The starting design was a 94-residue minibinder that laid two helices against a largely helical face of its target, a DinB-like domain-containing protein from Chloroflexota. All structures and binding effects described here were computed, and none is an experimental measurement.

Target sequence: MRERRMVREIAPDPGGHRYLIKALAEAGNELAEELCAFPYRAVDMRDDDGWSARLIAAHVLAYEEMVVEYVRQILTRRNPELPVIDTEAVLDDPEACREDVEHMVWRFERLRHRLRYTLWELEERDWDRTGRHPYRGPLSIAQLVRELHLHDLENLWRARRLRERVTMRRGGPPRAEGRR

Starting design: MRKLFKILRFLYRKVISAHDSGTPDYDDYEFFEDFVDGGFDAAREASYDSDDDDDDPDDEEAVEELLEDIEEFAEEYGDLFGIDIDELRELADD

The two are predicted to dock like this:
């Protein structure tokens, strides 16, 4: 029996993973607020790379869905073969994406909240469990979550820069020298 | 419809904020989260059915019923989640 020991004798080491979960919560909230702050008339204005607020929301949601599914498989199966999921498919047919930004953001927030609490309950060794991606090889839960956090920050930056552009274009007259 | 999503997101943010603070028991949060989830489903169905506006009275009734359910939820559980019912009514009125 392990439990004649006092709990404090073997303290869990939650520090790196717990801080990562809190960082996910903060980044997710900032991303959701940024996307929901777009004026409705501007949600389909695209940057030079083809991203609009609606497309960013769809992409962030698709990426969250992928991570949730990968984590679910890794936790319920032994080293599963992970499906290939294209989280940028929305860029191939951007006019097919018609869901409201706020609705997609809510779907993202719900997945994020459930993911955070799933991760909060993991033992430290669970973070090292893996699935096998056909092109990327082994992926651990820890790697998936760290990449998710980076993905949040990249899309937060993209959304902020885009919103600055669309907000600064209010009411400016068309420039006559805009030809060529 | 944007209004319904804004109201439901406001409620959801209150529920998750209370959950993160550890105030009620975890199972109670799942119940309240499911209430908000059902509200989003109902709001989406009301919006989808009104796409071309050919039988709009059912959609208006569904919207009013959902707003009443949201207000009853906030009156019953608002103190638990720190929901100001006047703030909720402000969101509903614009």
């Amino acid at each position: 029996m392990r439990e004649r020991r006092m709990v404090r004798e073997i303290a869990p080491d939650p520090g790196g993973h717990r801080y990562l979960i809190k960082a996910l919560a903060e980044a997710g909230n900032e991303l959701a607020e940024e996307l929901c702050a777009f004026p409705y008339r501007a949600v389909d204005m695209r940057d030079d790379d083809g991203w609009s607020a609606r497309l960013i929301a769809a992409h962030v949601l698709a990426y969250e869905e992928m991570v949730v599914e990968y984590v679910r498989q890794i936790l319920t199966r032994r080293n599963p073969e992970l499906p290939v999921i294209d989280t940028e498919a929305v860029l191939d047919d951007p006019e097919a994406c018609r869901e409201d930004v706020e609705h997609m953001v809510w779907r993202f927030e719900r997945l994020r909240h459930r993911l955070r609490y799933t991760l909060w309950e993991l033992e430290e060794r669970d973070w090292d469990r893996t699935g096998r991606h056909p092109y990327r090889g082994p992926l651990s839960i820890a790697q998936l979550v760290r990449e998710l956090h980076l993905h949040d920050l990249e899309n937060l930056w993209r959304a902020r820069r885009l919103r600055e552009r669309v907000t600064m274009r209010r009411g400016g007259p068309p420039r006559a020298e805009g030809r060529r | 419809m944007r209004k319904l999503f804004k109201i439901l997101r406001f409620l959801y943010r209150k529920v998750i904020s209370a959950h993160d603070s550890g105030t009620p028991d975890y199972d109670d949060y799942e119940f309240f989260e499911d209430f908000v989830d059902g509200g989003f489903d109902a709001a989406r169905e009301a919006s989808y059915d009104s796409d071309d506006d050919d039988d709009d009275p059912d959609d208006e009734e569904a919207v009013e019923e959902l707003l009443e359910d949201i207000e009853e939820f906030a009156e019953e559980y608002g103190d638990l989640f720190g929901i100001d019912i006047d703030e909720l009514r402000e969101l509903a009125d614009d």

Along the binder's first helix, Arg2 lay against target Tyr40, and Phe5 against target Asp100, Glu102 and His103. Binder Arg9 and Arg13 formed salt bridges with target Glu109 and Glu33, respectively, while binder Tyr12 covered target Trp106, Glu109 and Arg110. Farther along, binder Ile16, His19 and Asp20 met a target patch of His113, Arg116 and Tyr117.

On the binder's second helix, Glu33 and Asp37 paired with target Arg114 and Arg110, Phe40 rested on target His103 and Trp106, and Arg44 hydrogen-bonded to that same histidine. Each round made one replacement in the best design so far, called the template.

## Round 1: H19N

The binder carrying H19N was predicted to underperform the template in binding the target. Binder His19 had hydrogen-bonded to target His113 and lain against both His113 and Tyr117, whereas the asparagine variant could not be placed reliably. Asparagine can form hydrogen bonds, but it probably lacked the reach and flat ring surface that suited these two aromatic neighbours.

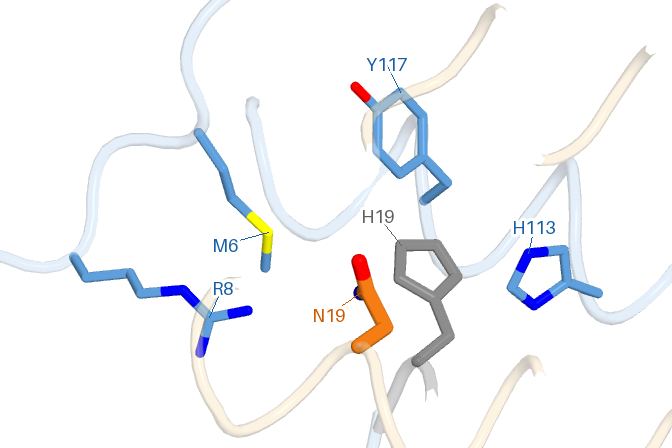
H19N is shown with the old side chain in gray, the new one in orange, and target Met6, Arg8, His113 and Tyr117 in blue. In every panel, a dashed line is a polar contact in that particular model; some don't hold up in repeat predictions, and the text doesn't count them.

## Round 2: D37A

When D37A was introduced into the template, predicted binding improved greatly. Binder Asp37 had touched target Trp106 and formed a salt bridge with Arg110; alanine kept only the tryptophan contact. Binder Glu33 now settled against target Arg110, and binder Asp20 gained packing and a backbone hydrogen bond with target Tyr117, although binder Arg44 lost its hydrogen bond to target His103.

A methyl group may have suited the indole ring better than a carboxylate, which is costly to strip of water. A salt bridge does not always repay that cost. D37A was carried forward.

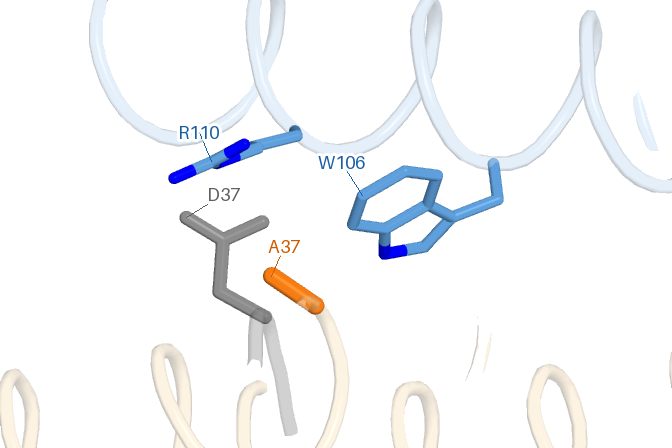
D37A is shown beside target Trp106 and Arg110.

## Round 3: V36A

The V36A variant was expected to bind far more weakly than the template. Binder Val36, on the second helix, had only grazed target Trp106, yet alanine left no dependable binding arrangement. So slight a contact did not explain the loss, though valine may have helped to support the binder's own helices.

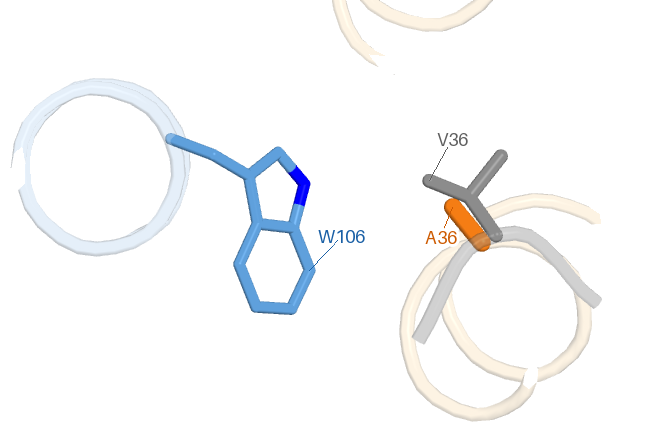
V36A is shown beside target Trp106.

## Round 4: Y12V

With Y12V, the modelled complex seemed much more loosely bound. Binder Tyr12 had spanned target Trp106, Glu109 and Arg110, but valine reached only Trp106. Nearby, binder Arg9 lost its salt bridge to target Glu33 and its packing against Val105 and Glu109. Valine is nonpolar and branches close to the backbone, and it may have fitted this partly charged site poorly enough to disturb its neighbour.

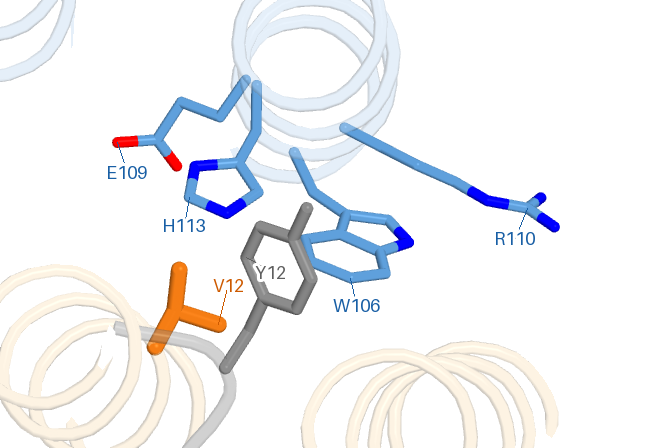
Y12V is shown with target Trp106, Glu109, Arg110 and His113.

## Round 5: A37M

The binder carrying A37M fell far short of the template in predicted binding. Binder Ala37 had touched only target Trp106, and methionine reached Arg110 as well. However, the binder shifted on the target, and its Asp20 no longer lay against target Tyr117. Since alanine had also beaten aspartate, this position appeared to need a small side chain, even at the price of a contact.

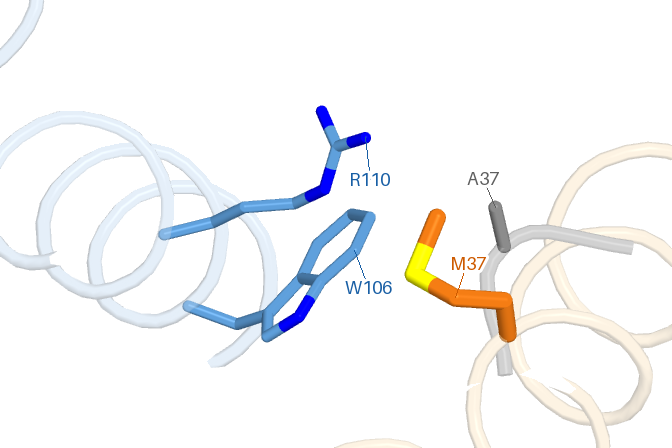
A37M is shown beside target Trp106 and Arg110.

## Round 6: F40A

Introducing F40A sharply weakened the computed binding. The ring of binder Phe40 had rested on target His103 and Trp106, and without it no convincing complex emerged. Alanine was presumably too small to cover these two aromatic side chains.

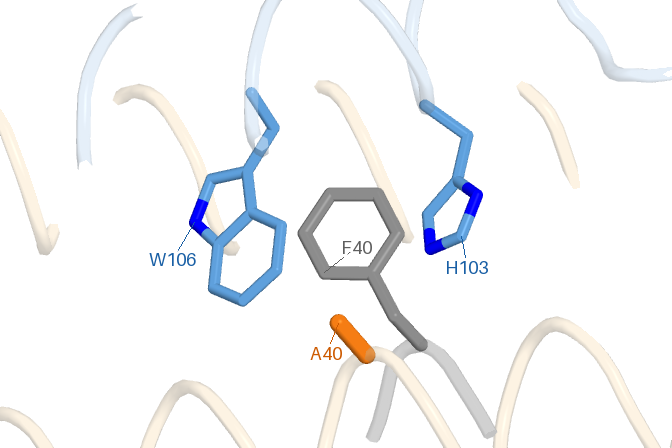
F40A is shown with target His103 and Trp106.

## Round 7: R9K

Compared with the template, the R9K variant was expected to bind much more weakly. In the template, binder Arg9 formed salt bridges with target Glu33 and Glu109 and lay along Cys36 and Val105. With lysine, the binder's placement became uncertain. The charge was unchanged, so the loss probably reflected arginine's greater reach and its broad guanidinium group, which can engage two carboxylates at once.

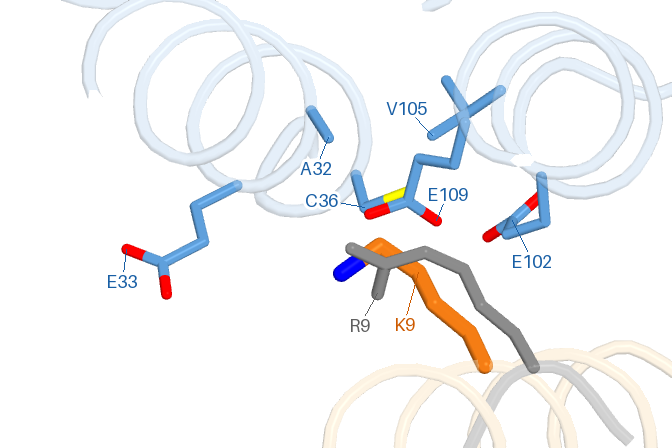
R9K is shown with target Glu33, Cys36, Val105 and Glu109 among the surrounding residues.

## Round 8: R44Y

With R44Y, the predicted complex seemed more loosely bound. Tyrosine lay against target His103 just as binder Arg44 had, but farther along the second helix, binder Tyr29 lost touch with target His113. The local contacts offered no clear explanation, although a rigid ring might have altered how the helix sat.

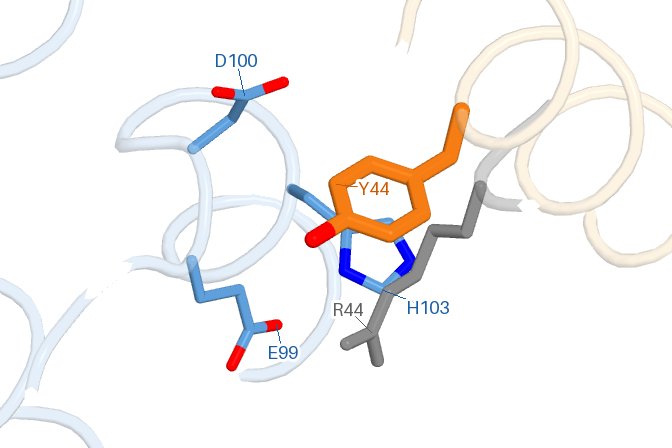
R44Y is shown with target Glu99, Asp100 and His103.

## Round 9: D20F

The binder carrying D20F was predicted to underperform the template by a wide margin. Binder Asp20 had formed a salt bridge with target Arg116 and held Tyr117 through hydrogen bonding and packing. The phenylalanine variant found no well-defined position on the target. A bulky nonpolar ring could not reproduce the carboxylate's polar interactions and may also have crowded the site.

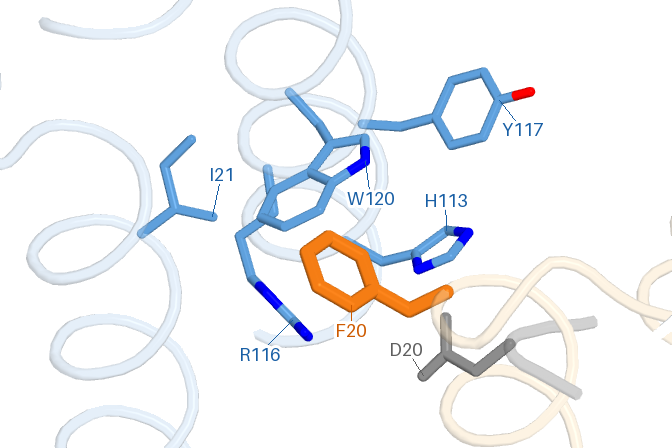
D20F is shown with target Ile21, His113, Arg116, Tyr117 and Trp120.

## Round 10: R9M

When R9M was introduced, modelled binding weakened. Methionine gave up the contacts of binder Arg9 with target Glu33, Cys36, Val105 and Glu109, and leaned on Trp106 instead. That nonpolar contact may explain why the setback was milder than with lysine. Neither a positive charge nor a long flexible chain seemed sufficient to stand in for arginine.

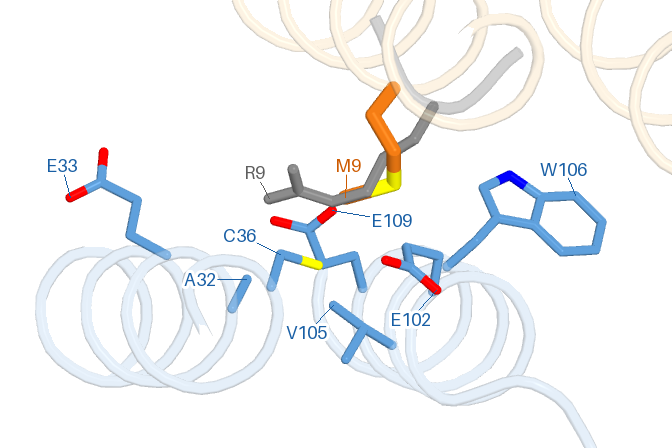
R9M is shown with nearby target residues including Glu33, Cys36, Val105, Trp106 and Glu109.

## Round 11: F5L

The F5L variant was expected to bind about as tightly as the template. Leucine kept the contacts of binder Phe5 with target Asp100 and Glu102 but missed His103, and binder Arg9 lost its packing against target Glu109. An aromatic ring therefore seemed dispensable if another hydrophobic side chain covered most of the same surface. With no gain, the template kept Phe5.

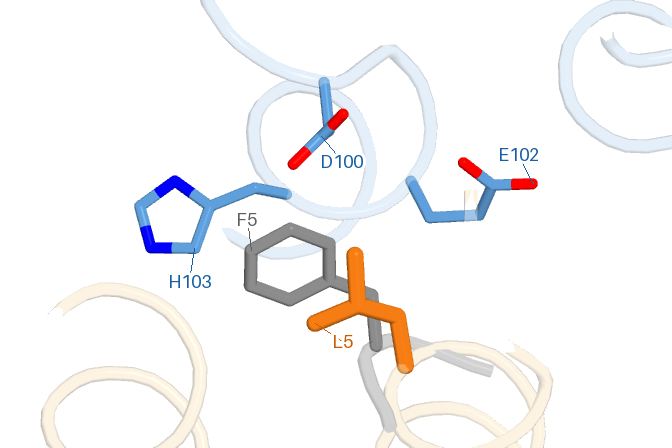
F5L is shown with target Asp100, Glu102 and His103.

## Round 12: F5I

With F5I, the computed complex seemed far more loosely bound. Of the three target partners of binder Phe5, isoleucine retained only Glu102, and binder Arg9 no longer lay against target Val105 and Glu109. Isoleucine and leucine are the same size, which pointed to shape as the cause. Branching next to the backbone probably kept isoleucine from reaching across the patch.

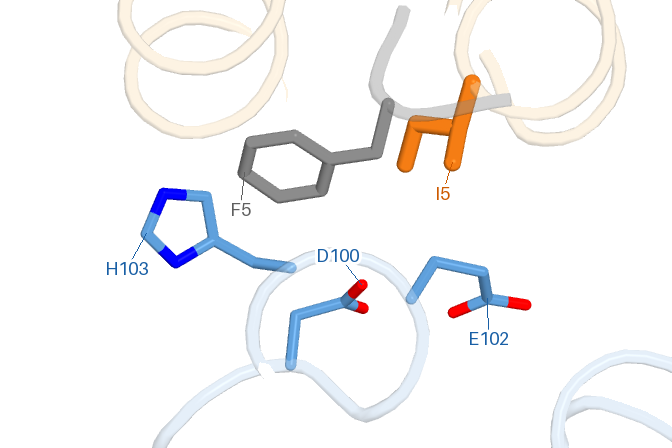
F5I is shown with target Asp100, Glu102 and His103.

## Round 13: Y12N

The binder carrying Y12N was predicted to bind far less well than the template. Asparagine kept the contact of binder Tyr12 with target Trp106 but lost those with Glu109 and Arg110. Although polar, it made no hydrogen bond to the target, so, like valine, it apparently surrendered the ring's coverage without supplying anything in return.

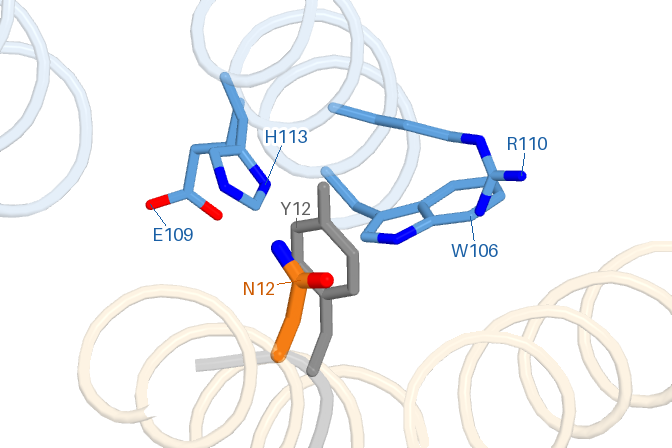
Y12N is shown with target Trp106, Glu109, Arg110 and His113.

## Round 14: R2L

Introducing R2L left predicted binding essentially unchanged. Binder Arg2 had rested on target Tyr40, whereas leucine found no lasting partner, and binder Asp20 lost its packing against target Tyr117. The contact at this end of the first helix evidently contributed little, and the replacement was not kept.

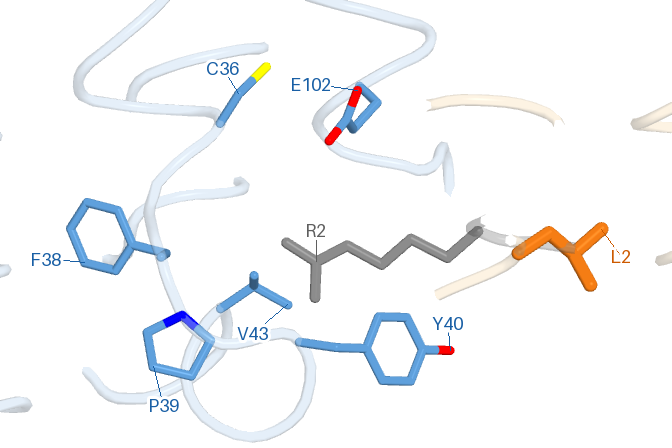
R2L is shown with nearby target residues including Cys36, Tyr40 and Glu102.

## Round 15: Y12S

The Y12S variant was expected to bind more tightly than the template. Serine exchanged the broad packing of binder Tyr12 for a hydrogen bond to target Trp106. On the second helix, binder Glu33 also gained a hydrogen bond to that tryptophan, and binder Glu30 formed salt bridges with target Arg110 and Arg114. In return, binder Glu33 lost a salt bridge to target Arg110, and binder Asp20 its packing against target Tyr117.

Removing bulk could not be the whole explanation, because valine and asparagine were also smaller than tyrosine. Serine probably combined a well-placed hydroxyl with enough room for the neighbouring glutamates to engage the target. Y12S joined D37A in the template.

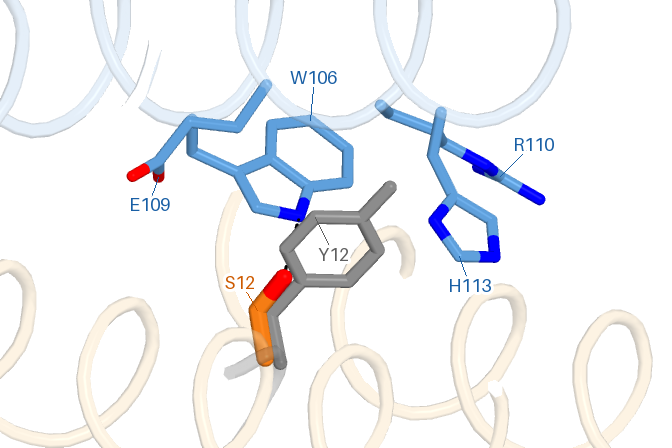
Y12S is shown with target Trp106, Glu109, Arg110 and His113.

## Round 16: R2H

With R2H, the modelled complex seemed about as tightly bound as the template. Histidine kept the contact of binder Arg2 with target Tyr40, touched Glu102 and hydrogen-bonded to Asp100, while binder Glu30 lost its salt bridge to target Arg110. Neither removing nor adding contacts at this position had made much difference, which suggested a tolerant edge of the interface. The template kept Arg2.

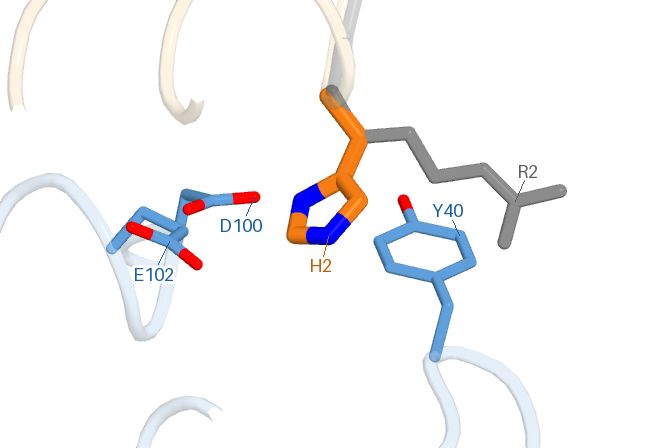
R2H is shown with target Tyr40, Asp100 and Glu102.

## Round 17: F40D

The binder carrying F40D was computed to bind far more poorly than the template. Binder Phe40 had covered target His103 and Trp106, and the aspartate variant had no trustworthy docked arrangement. As with alanine, loss of the large nonpolar surface was the likely cause, perhaps compounded by placing a charge beside the tryptophan.

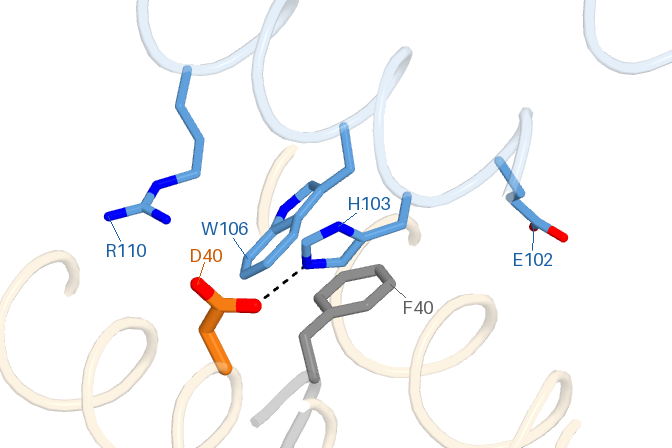
F40D is shown with target Glu102, His103, Trp106 and Arg110.

## Round 18: Y29F

When Y29F was introduced, predicted binding weakened greatly. Phenylalanine lay against target His113 as binder Tyr29 had, but binder Glu33 lost its packing against target Arg110. The tyrosine hydroxyl appeared to matter, although it had no identified hydrogen bond to the target and the contacts did not explain so large an effect.

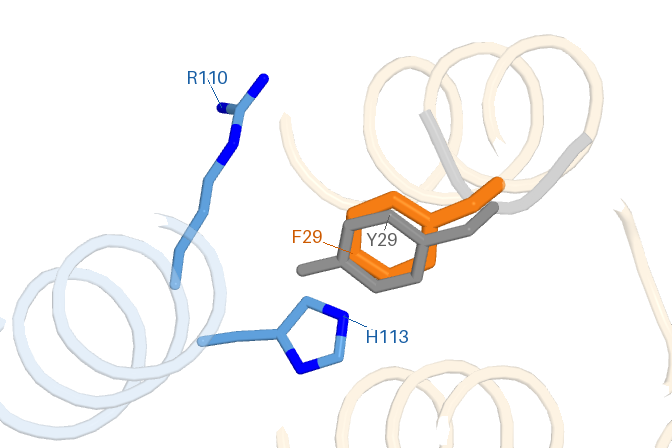
Y29F is shown with target Arg110 and His113.

## The resulting design

The best design was the template from round 15, carrying Y12S/D37A. It was predicted to bind far better than the starting design, and its interface was modelled with confidence.

Final design: MRKLFKILRFLSRKVISAHDSGTPDYDDYEFFEDFVAGGFDAAREASYDSDDDDDDPDDEEAVEELLEDIEEFAEEYGDLFGIDIDELRELADD

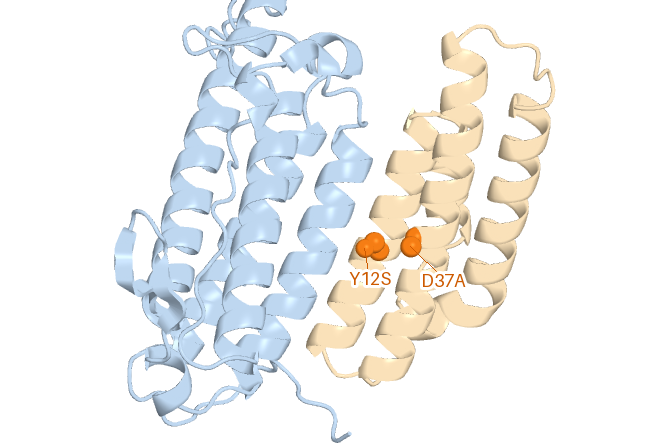
The whole final complex is shown with the target in pale blue, the binder in pale orange and the Y12S/D37A side chains as orange spheres.

## What the target wanted from a binder

The predictions favoured a close fit around target Trp106, made by a large ring at binder position 40, valine at 36, a small alanine at 37 and a hydrogen-bonding serine at 12. Around this centre they favoured complementary charges. Binder Arg9 bridged target Glu33 and Glu109, and binder Asp20 held target Arg116 and Tyr117. Binder Glu30 and Asp34 also paired with target Arg110 in the final design, though neither was tested by replacement.

Beside target His113, the preferred binder residues were the polar rings of His19 and Tyr29. Near target His103, binder position 5 accepted phenylalanine or leucine, and position 44 did better with arginine than tyrosine. Binder position 2 tolerated both replacements tried.

The predictions argued against aspartate or methionine at binder position 37, shrinking 36 or 40, valine or asparagine at 12, isoleucine at 5, and a nonpolar ring at 20. They also argued against assuming that similar residues are interchangeable, since R9K and Y29F each carried a large predicted cost.